# Side-chain swaps in a nanobody against metallopeptidase ImmA

Target, ImmA from Lachnospiraceae (possibly a single domain): MRKNQIKNTVNDLIETYGTRNPYLLASYLDVTIQYGDLGELQGCYMKIWDKKFIYINDRIEDDKLRDTVVAHELAHSIMHNEDYYFFSYGKQFQSNKTEIEAHTFAAELLIPDETIIEHPGYTLDQLSSLTGYAERLVSFKRL

Starting nanobody, numbered sequentially like the target: EVQLVESGGGLVQAGGSLRLSCVASGITLSGRIMAWYRQPPGNERDWVATIVGSPTNYADSVKGRFTVSRDNAKNTLYLQMNSLEPEDTATYYCWDAMSDIWGQGTLVTVSS

Backbone model:
Amino acid sequence: MRKNQIKNTVNDLIETYGTRNPYLLASYLDVTIQYGDLGELQGCYMKIWDKKFIYINDRIEDDKLRDTVVAHELAHSIMHNEDYYFFSYGKQFQSNKTEIEAHTFAAELLIPDETIIEHPGYTLDQLSSLTGYAERLVSFKRL
Amino acid sequence: EVQLVESGGGLVQAGGSLRLSCVASGITLSGRIMAWYRQPPGNERDWVATIVGSPTNYADSVKGRFTVSRDNAKNTLYLQMNSLEPEDTATYYCWDAMSDIWGQGTLVTVSS
């Protein structure tokens, strides 16, 4: 899926449900979010029969990181057809393409275009400091 | 070299209980995504329960009767089965999602 197609998907969700909040979007999309000790995984998405689950590691202390993982897993529930997706920063469990798409979705959902437009000339480091999101997430916005 | 070995199956009367064990070798179970499936005679393999680190989820047909748990010190996954019914008769398998490895199964027969 091309980056402009992902941005359109995100914008359609925001228009339909009136929110960028990935927790509310999960609820509206009938995706259950659960928390627990996931060991070294930060999150995962599972589709079991017709039920959709996002699991988030309760050891995540940073709110912005937690929001990022939720949005990332929500992307799999919307755009990807496999029954299982595992996420840990710095580790690759699935194809690069689907993970790049999930990162792009999360960046488009969590970072409004206005944030970029209102700070012309900001580096990734400066945008990361401004938003509280990791530089890697910011880099998927306007790549 | 990853192996999962189920045990604890057997013959039980309706209304009875059994606890199944799945002992892992070659992997450490802590924090892993594991599940129990069952295959009734002559039928397809059905999902029973999933444990994802600490959260658990159950098929509607077993919710309230079955409990999945993990003992990290023993590297063992359990399925506690209470209020057993003849329809629970099946070969029960444990599965590790991250390695896609299945055990050999343990037979549970529930008589009326």
């Amino acid at each position: 899926m091309r980056k402009n197609q992902i941005k359109n998907t995100v914008n359609d969700l925001i228009e339909t449900y009136g929110t960028r909040n990935p927790y509310l979007l999960a609820s509206y999309l009938d995706v259950t979010i659960q928390y627990g000790d996931l060991g070294e995984l930060q999150g995962c998405y599972m589709k079991i029969w017709d039920k959709k689950f996002i699991y988030i590691n309760d050891r995540i202390e940073d709110d912005k990181l937690r929001d990022t993982v939720v949005a990332h897993e929500l992307a799999h529930s919307i755009m990807h057809n496999e029954d299982y997706y595992f996420f840990s920063y710095g580790k690759q469990f699935q194809s690069n393409k689907t993970e790049i798409e999930a990162h792009t979705f999360a960046a488009e959902l969590l970072i409004p275009d206005e944030t970029i437009i209102e700070h012309p000339g900001y580096t990734l480091d400066q945008l990361s400091s401004l938003t509280g999101y990791a530089e890697r997430l910011v880099s998927f916005k306007r790549l | 070299e990853v192996q999962l070995v189920e045990s604890g199956g057997g013959l039980v009367q309706a209304g009875g209980s059994l606890r199944l064990s799945c002992v892992a070798s070659g992997i450490t179970l802590s924090g892993r995504i594991m599940a129990w499936y069952r295959q009734p005679p002559g039928n397809e393999r059905d999902w029973v329960a999933t444990i994802v680190g600490s959260p658990t989820n159950y098929a509607d047909s077993v919710k309230g009767r079955f409990t999945v748990s993990r003992d990290n010190a023993k590297n063992t996954l359990y399925l506690q089965m209470n209020s057993l019914e003849p329809e629970d008769t099946a070969t029960y398998y444990c599965w590790d999602a991250m390695s896609d490895i299945w055990g050999q199964g343990t037979l549970v027969t529930v008589s009326s």

All structures and binding effects here were predicted, and none were measured.

## Asparagine in place of Val52

Modeling suggested that, with asparagine in place of Val52, the binder lost much of its affinity. This CDR2 valine had rested against the target's Tyr55, and a polar amide probably suited that aromatic surface poorly. The variant could not be placed reliably on the target, so the starting design remained the template, the best design so far.

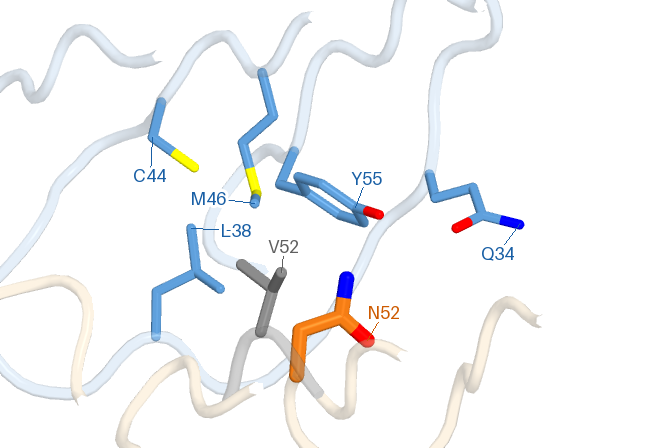
Asparagine in place of Val52 near the target's Leu38, Cys44, Met46 and Tyr55, with the old side chain gray, the new one orange and target residues blue. Throughout, dashed lines are the polar contacts of just the one model drawn; the text follows the consensus of the predictions, so the two can differ.

## Glutamate in place of Asn57

Glutamate in place of Asn57 made the modeled binder less sticky, and the swap was dropped. In CDR2, Asn57 had hydrogen-bonded to the target's Gln34 and Tyr55 while leaning on its Phe53. No dependable binding geometry emerged, but glutamate may have been too long for those bonds.

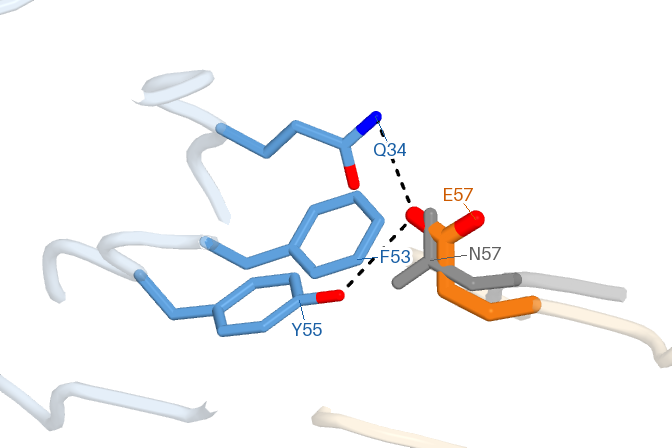
Glutamate in place of Asn57, with the target's Gln34, Phe53 and Tyr55.

## Tyrosine in place of Asn57

Tyrosine in place of Asn57 amounted to a major downgrade in predicted binding, and the template stood. A ring might seem a natural partner for the target's Phe53, but it would carry its hydroxyl far beyond where the amide had bonded. That remained an inference, since the complex was uncertain.

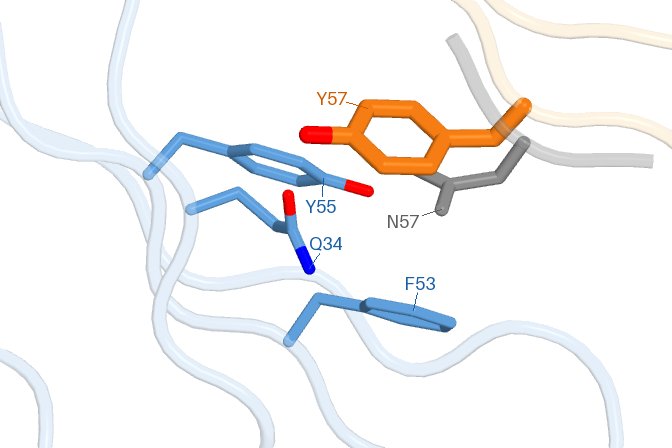
Tyrosine in place of Asn57, beside the target's Gln34, Phe53 and Tyr55.

## Arginine in place of Asn57

In the presence of arginine in place of Asn57, predicted binding appeared greatly diminished. The variant had no clear fit and was discarded. Arginine is long and positively charged, and its side chain cannot accept hydrogen bonds, all plausible drawbacks beside the target's Gln34 and Tyr55.

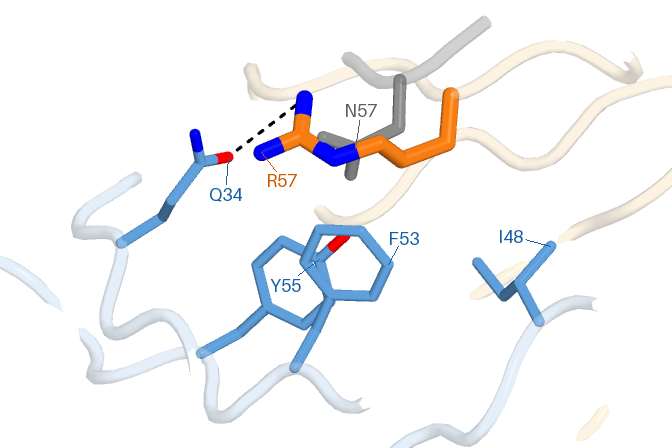
Arginine in place of Asn57, near the target's Gln34, Ile48, Phe53 and Tyr55.

## Glutamine in place of Thr50, aspartate in place of Asn57

From what the model said, glutamine in place of Thr50 plus aspartate in place of Asn57 likely diminished binding, so neither was kept. Thr50, also in CDR2, had lain against the target's Met46. Aspartate preserved asparagine's size whereas glutamine added length, but without a trustworthy complex neither swap could be singled out.

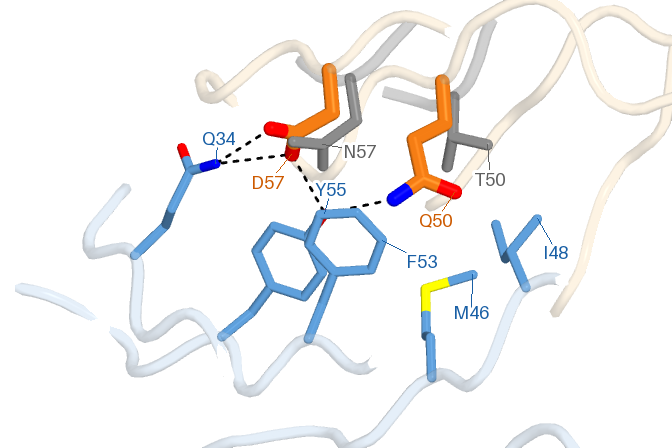
Glutamine in place of Thr50 and aspartate in place of Asn57, with the target's Gln34, Met46, Phe53 and Tyr55.

## Tryptophan in place of Gly31, leucine in place of Val52, arginine in place of Ser54

Once it had tryptophan in place of Gly31, leucine in place of Val52 and arginine in place of Ser54, the binder was predicted to bind far more loosely. Gly31 in CDR1 had grazed the target's Leu38 and Gly39, while Ser54 in CDR2 had hydrogen-bonded to the backbone of its Asp37. Every swap added bulk, so crowding was plausible, though the geometry was unresolved. The template was unchanged.

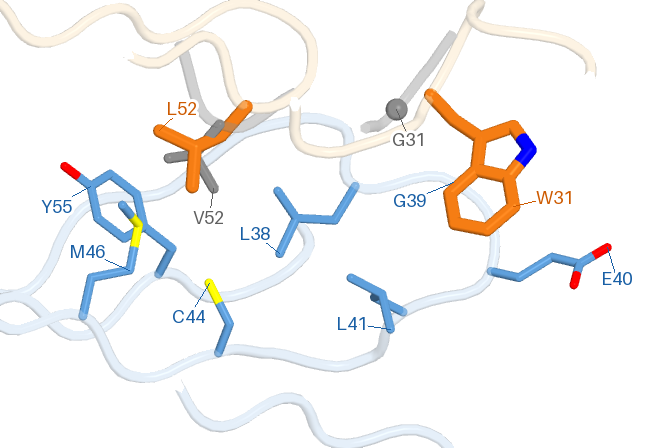
Tryptophan in place of Gly31 and leucine in place of Val52, near the target's Leu38, Gly39, Cys44 and Tyr55.

## Isoleucine in place of both Val52 and Gly53

Modeling suggested that, with isoleucine in place of both Val52 and Gly53, the binder lost affinity sharply. The glycine had only brushed the target's Asp37 and Leu38, but it may have allowed a CDR2 turn that a branched residue would strain. The enlarged position 52 could also have interfered. The variant found no convincing fit and was set aside.

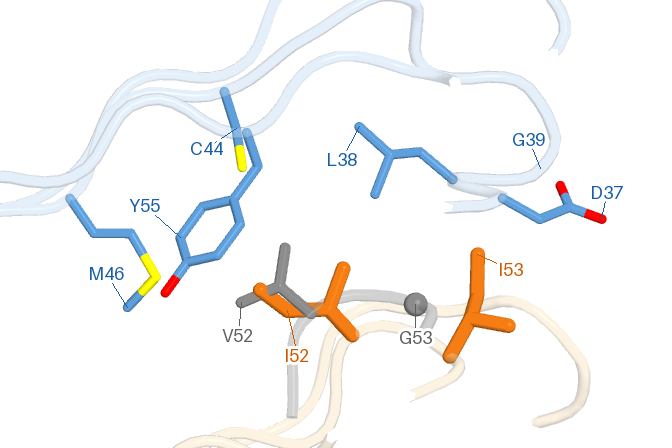
Isoleucine in place of Val52 and Gly53, with the target's Asp37, Leu38, Cys44 and Tyr55.

## Isoleucine in place of Leu29, alanine in place of Asn57

Isoleucine in place of Leu29 with alanine in place of Asn57 left the modeled binder much less sticky, with no reliable placement. Leu29 in CDR1 had made no lasting target contact, whereas alanine could not reproduce Asn57's side-chain hydrogen bonds. That made alanine the likelier cause, although it was not tested alone. Both swaps were dropped.

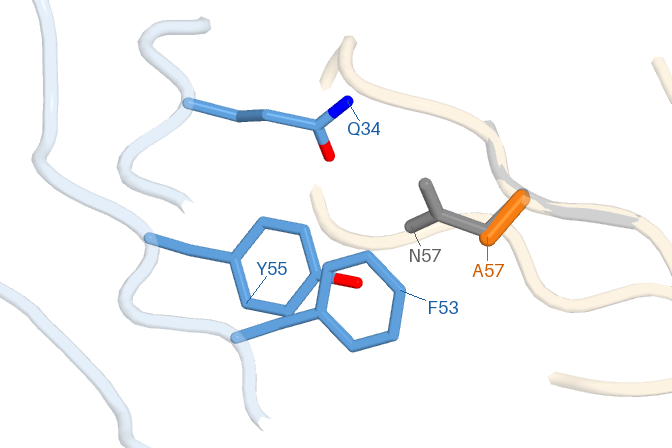
Alanine in place of Asn57, laid onto the earlier design's pose beside the target's Gln34, Phe53 and Tyr55.

## Valine in place of Gly53, asparagine in place of Met98

Valine in place of Gly53 and asparagine in place of Met98 together were a steep downgrade in computed binding, and the template stayed. Met98 in CDR3 had nestled against the target's Leu41 and Phe86, greasy partners for a short amide. Valine may also have strained CDR2, and the uncertain complex could not separate these explanations.

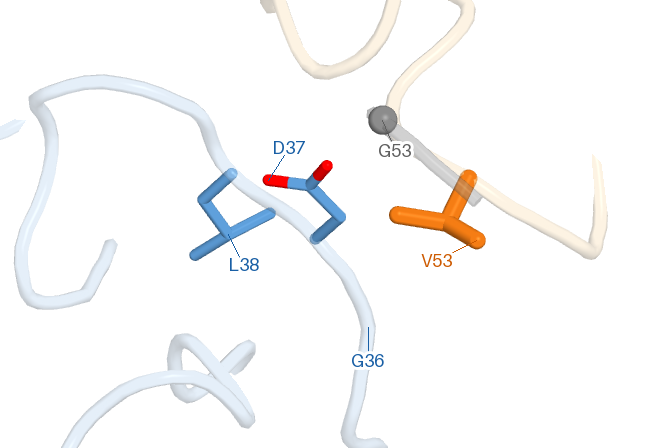
Valine in place of Gly53, near the target's Gly36, Asp37 and Leu38.

## Isoleucine in place of Gly31, aspartate in place of Pro55, alanine in place of Asn57

With isoleucine in place of Gly31, aspartate in place of Pro55 and alanine in place of Asn57, predicted binding appeared much weaker. Pro55 in CDR2 had sat against the target's Gly36 and Tyr55. Trading its rigid ring for a charge while removing the neighboring amide may have unsettled the loop. No credible complex emerged, and none of these swaps was kept.

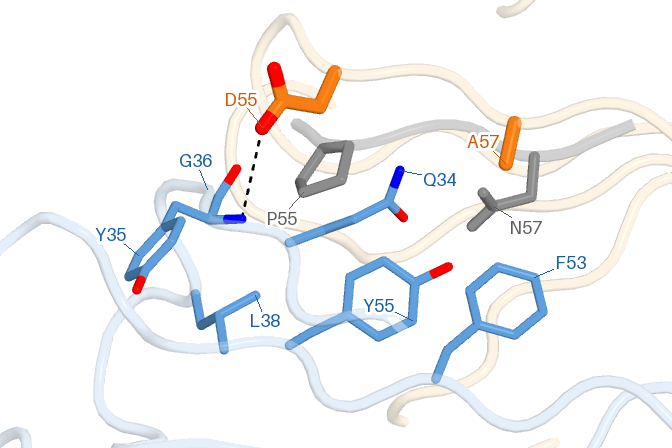
Aspartate in place of Pro55 and alanine in place of Asn57, with the target's Gln34, Gly36, Phe53 and Tyr55.

## Histidine in place of Gly31, threonine in place of Ser54

According to the model, histidine in place of Gly31 with threonine in place of Ser54 likely enhanced binding, and this variant became the template. Where glycine had hardly reached the target, His31 lay against its Asp37, Leu38 and Gly39. Thr54 kept a hydrogen bond to the Asp37 backbone and added contact with the target's Gly36, although the bond between the two backbones dropped out. The binder's Pro55 also reached the target's Tyr35. Fuller coverage of this stretch probably helped, with the credit undivided between the swaps.

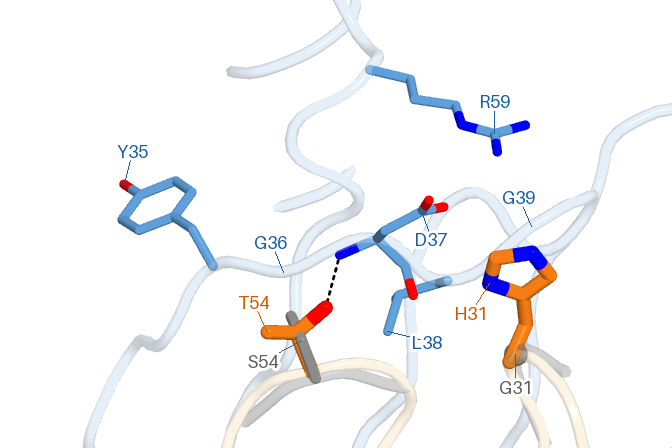
Histidine in place of Gly31 and threonine in place of Ser54, along the target's Tyr35, Gly36, Asp37, Leu38 and Gly39.

## Glycine in place of Thr50

Once glycine was adopted in place of Thr50, the binder was expected to bind more loosely, so threonine stayed. Contact with the target's Met46 vanished, and the binder's Pro55 and Asn57 lost their packing against the target's Gln34 and Phe53, respectively. The threonine seemed to help seat the rest of CDR2.

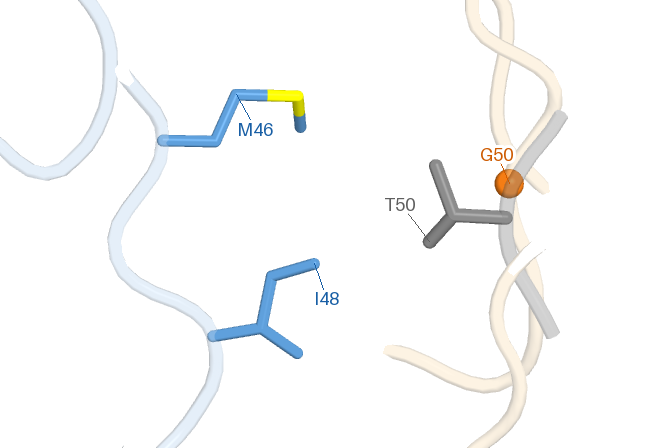
Glycine in place of Thr50, beside the target's Met46 and Ile48.

## Threonine in place of Ile33, aspartate in place of Asn57, arginine in place of Asp100

Modeling suggested that, with threonine in place of Ile33, aspartate in place of Asn57 and arginine in place of Asp100, the binder gained affinity. This became the new template.

In CDR3, Asp100 had had no consistent partner, but the longer arginine lay against the target's Tyr84 and hydrogen-bonded to it. Asp57 kept the bonds to the target's Gln34 and Tyr55 and packed against both Phe53 and Tyr55, suggesting that short reach mattered more than neutrality. Thr33 in CDR1 retained the target's Met46 and Phe86 but gave up Cys44.

Elsewhere, Thr54 recovered the backbone-to-backbone bond, while Pro55 lost the target's Gln34 and Tyr35, and Met98 lost its contact with Leu41. No single swap could claim the net gain.

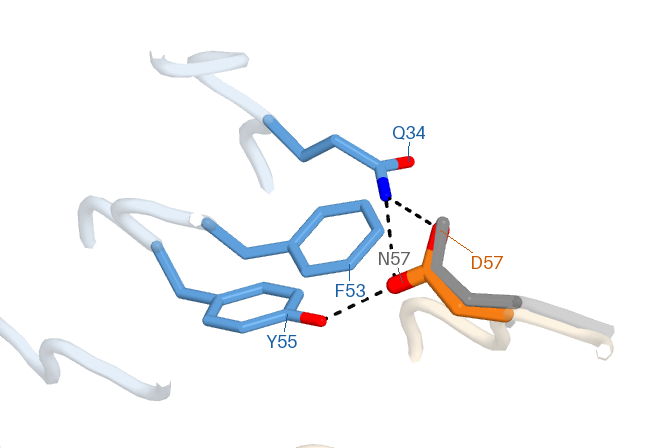
Aspartate in place of Asn57, with the target's Gln34, Phe53 and Tyr55.

## Isoleucine in place of Thr33, arginine in place of Thr56

Isoleucine in place of Thr33 with arginine in place of Thr56 made the modeled binder less sticky, and the template stood. Isoleucine restored contact with the target's Cys44, and the binder's framework Tyr37 gained a hydrogen bond to the target's Tyr84. Arg56 in CDR2 merely skimmed the target's Gln34, as threonine had. These contacts did not explain the decline.

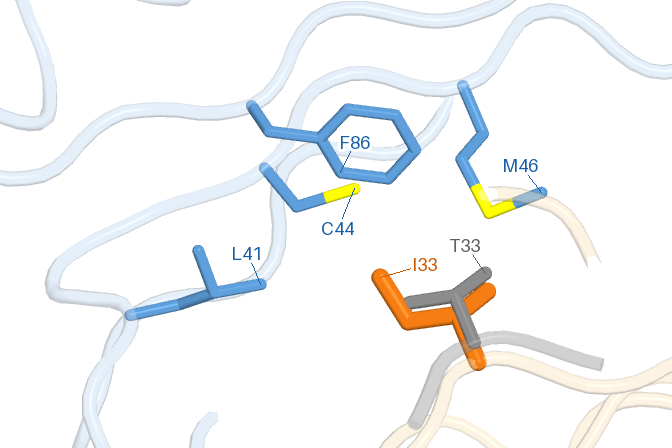
Isoleucine in place of Thr33, near the target's Leu41, Cys44, Met46 and Phe86.

## Histidine in place of Thr54

Histidine in place of Thr54 was a severe downgrade in predicted binding and was not kept. Threonine had fitted closely against the target's Asp37, bonding to its backbone. A ring lacking the small hydroxyl shared by serine and threonine probably could not do the same, though the complex was too uncertain to tell.

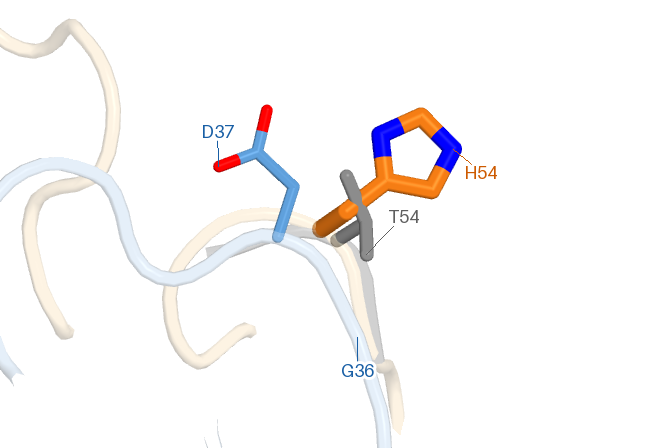
Histidine in place of Thr54, beside the target's Gly36 and Asp37.

## Leucine in place of Trp95

In the presence of leucine in place of Trp95, predicted binding appeared greatly enhanced, and the variant became the template. The CDR3 tryptophan had pressed against the target's Met46 and Tyr84, whereas leucine only grazed Tyr84. However, the binder's Thr50 now hydrogen-bonded to Tyr84, and Arg100 formed a salt bridge with the target's Glu82. Removing the bulky ring may have let this region settle into better polar pairings, outweighing the packing that Thr33 lost with Met46 and Asp57 with Tyr55.

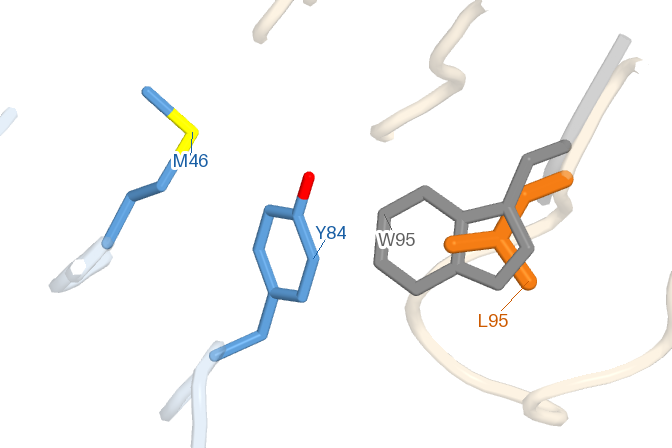
Leucine in place of Trp95, with the target's Met46 and Tyr84.

## Leucine in place of Thr56, lysine in place of Arg100

From what the model said, leucine in place of Thr56 plus lysine in place of Arg100 likely cut binding drastically, so both were dropped. Thr56 had scarcely met the target's Gln34, while Arg100 had paired with its Glu82. Lysine kept the charge but lacked arginine's broad hydrogen-bonding tip. With no dependable complex, either swap could have been responsible.

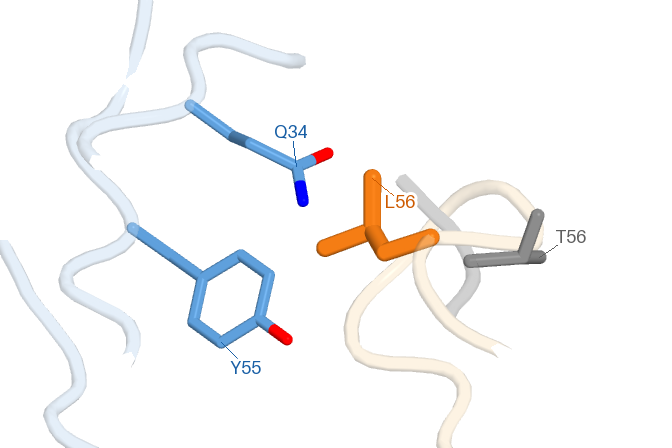
Leucine in place of Thr56, laid onto the earlier design's pose near the target's Gln34 and Tyr55.

## The resulting design and the target's preferences

The best design carried His31, Thr33, Thr54, Asp57, Leu95 and Arg100. It had a confidently modeled interface and was predicted to bind far better than the start.

Its sequence: EVQLVESGGGLVQAGGSLRLSCVASGITLSHRTMAWYRQPPGNERDWVATIVGTPTDYADSVKGRFTVSRDNAKNTLYLQMNSLEPEDTATYYCLDAMSRIWGQGTLVTVSS

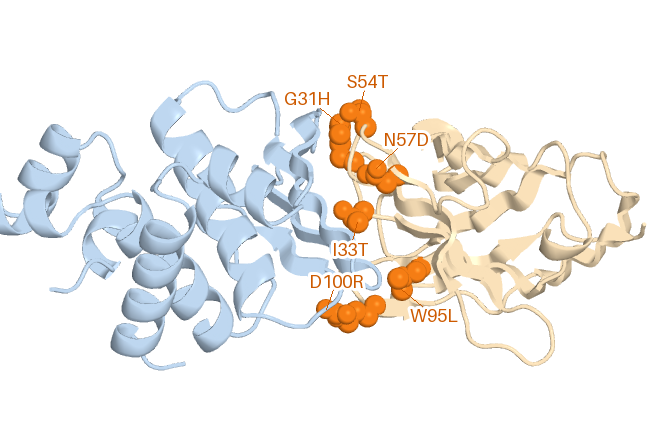
The whole final complex, with the target pale blue, the binder pale orange and side chains that differ from the start as orange spheres.

The predictions favored a compact CDR2. Thr50 met the target's Met46 and Tyr84, nonpolar Val52 its Cys44 and Tyr55, and Pro55 its Gly36, Leu38 and Tyr55, with Gly53 left small. Position 54 suited a small hydroxyl residue beside the target's Asp37 backbone, and position 57 a short hydrogen-bond acceptor, aspartate or asparagine, for its Gln34 and Tyr55.

In CDR1, the favored design had His31 hydrogen-bonding to the target's Asp37 and Thr33 against its Tyr84 and Phe86. In CDR3, it had leucine rather than tryptophan at 95, Ala97 on the target's Tyr84, greasy Met98 on its Phe86 and Phe93, and Arg100 opposite its Glu82. Framework Trp47 and Asp60, never varied, met the target's Ile48 and Lys51, though the binder's Lys63 left a like charge near that lysine.

The predictions argued against asparagine at 52, glycine at 50, histidine at 54 and long or bulky residues at 57. Enlarging positions 52, 53 or 56 also fared poorly, but only in combinations, so those warnings were less certain.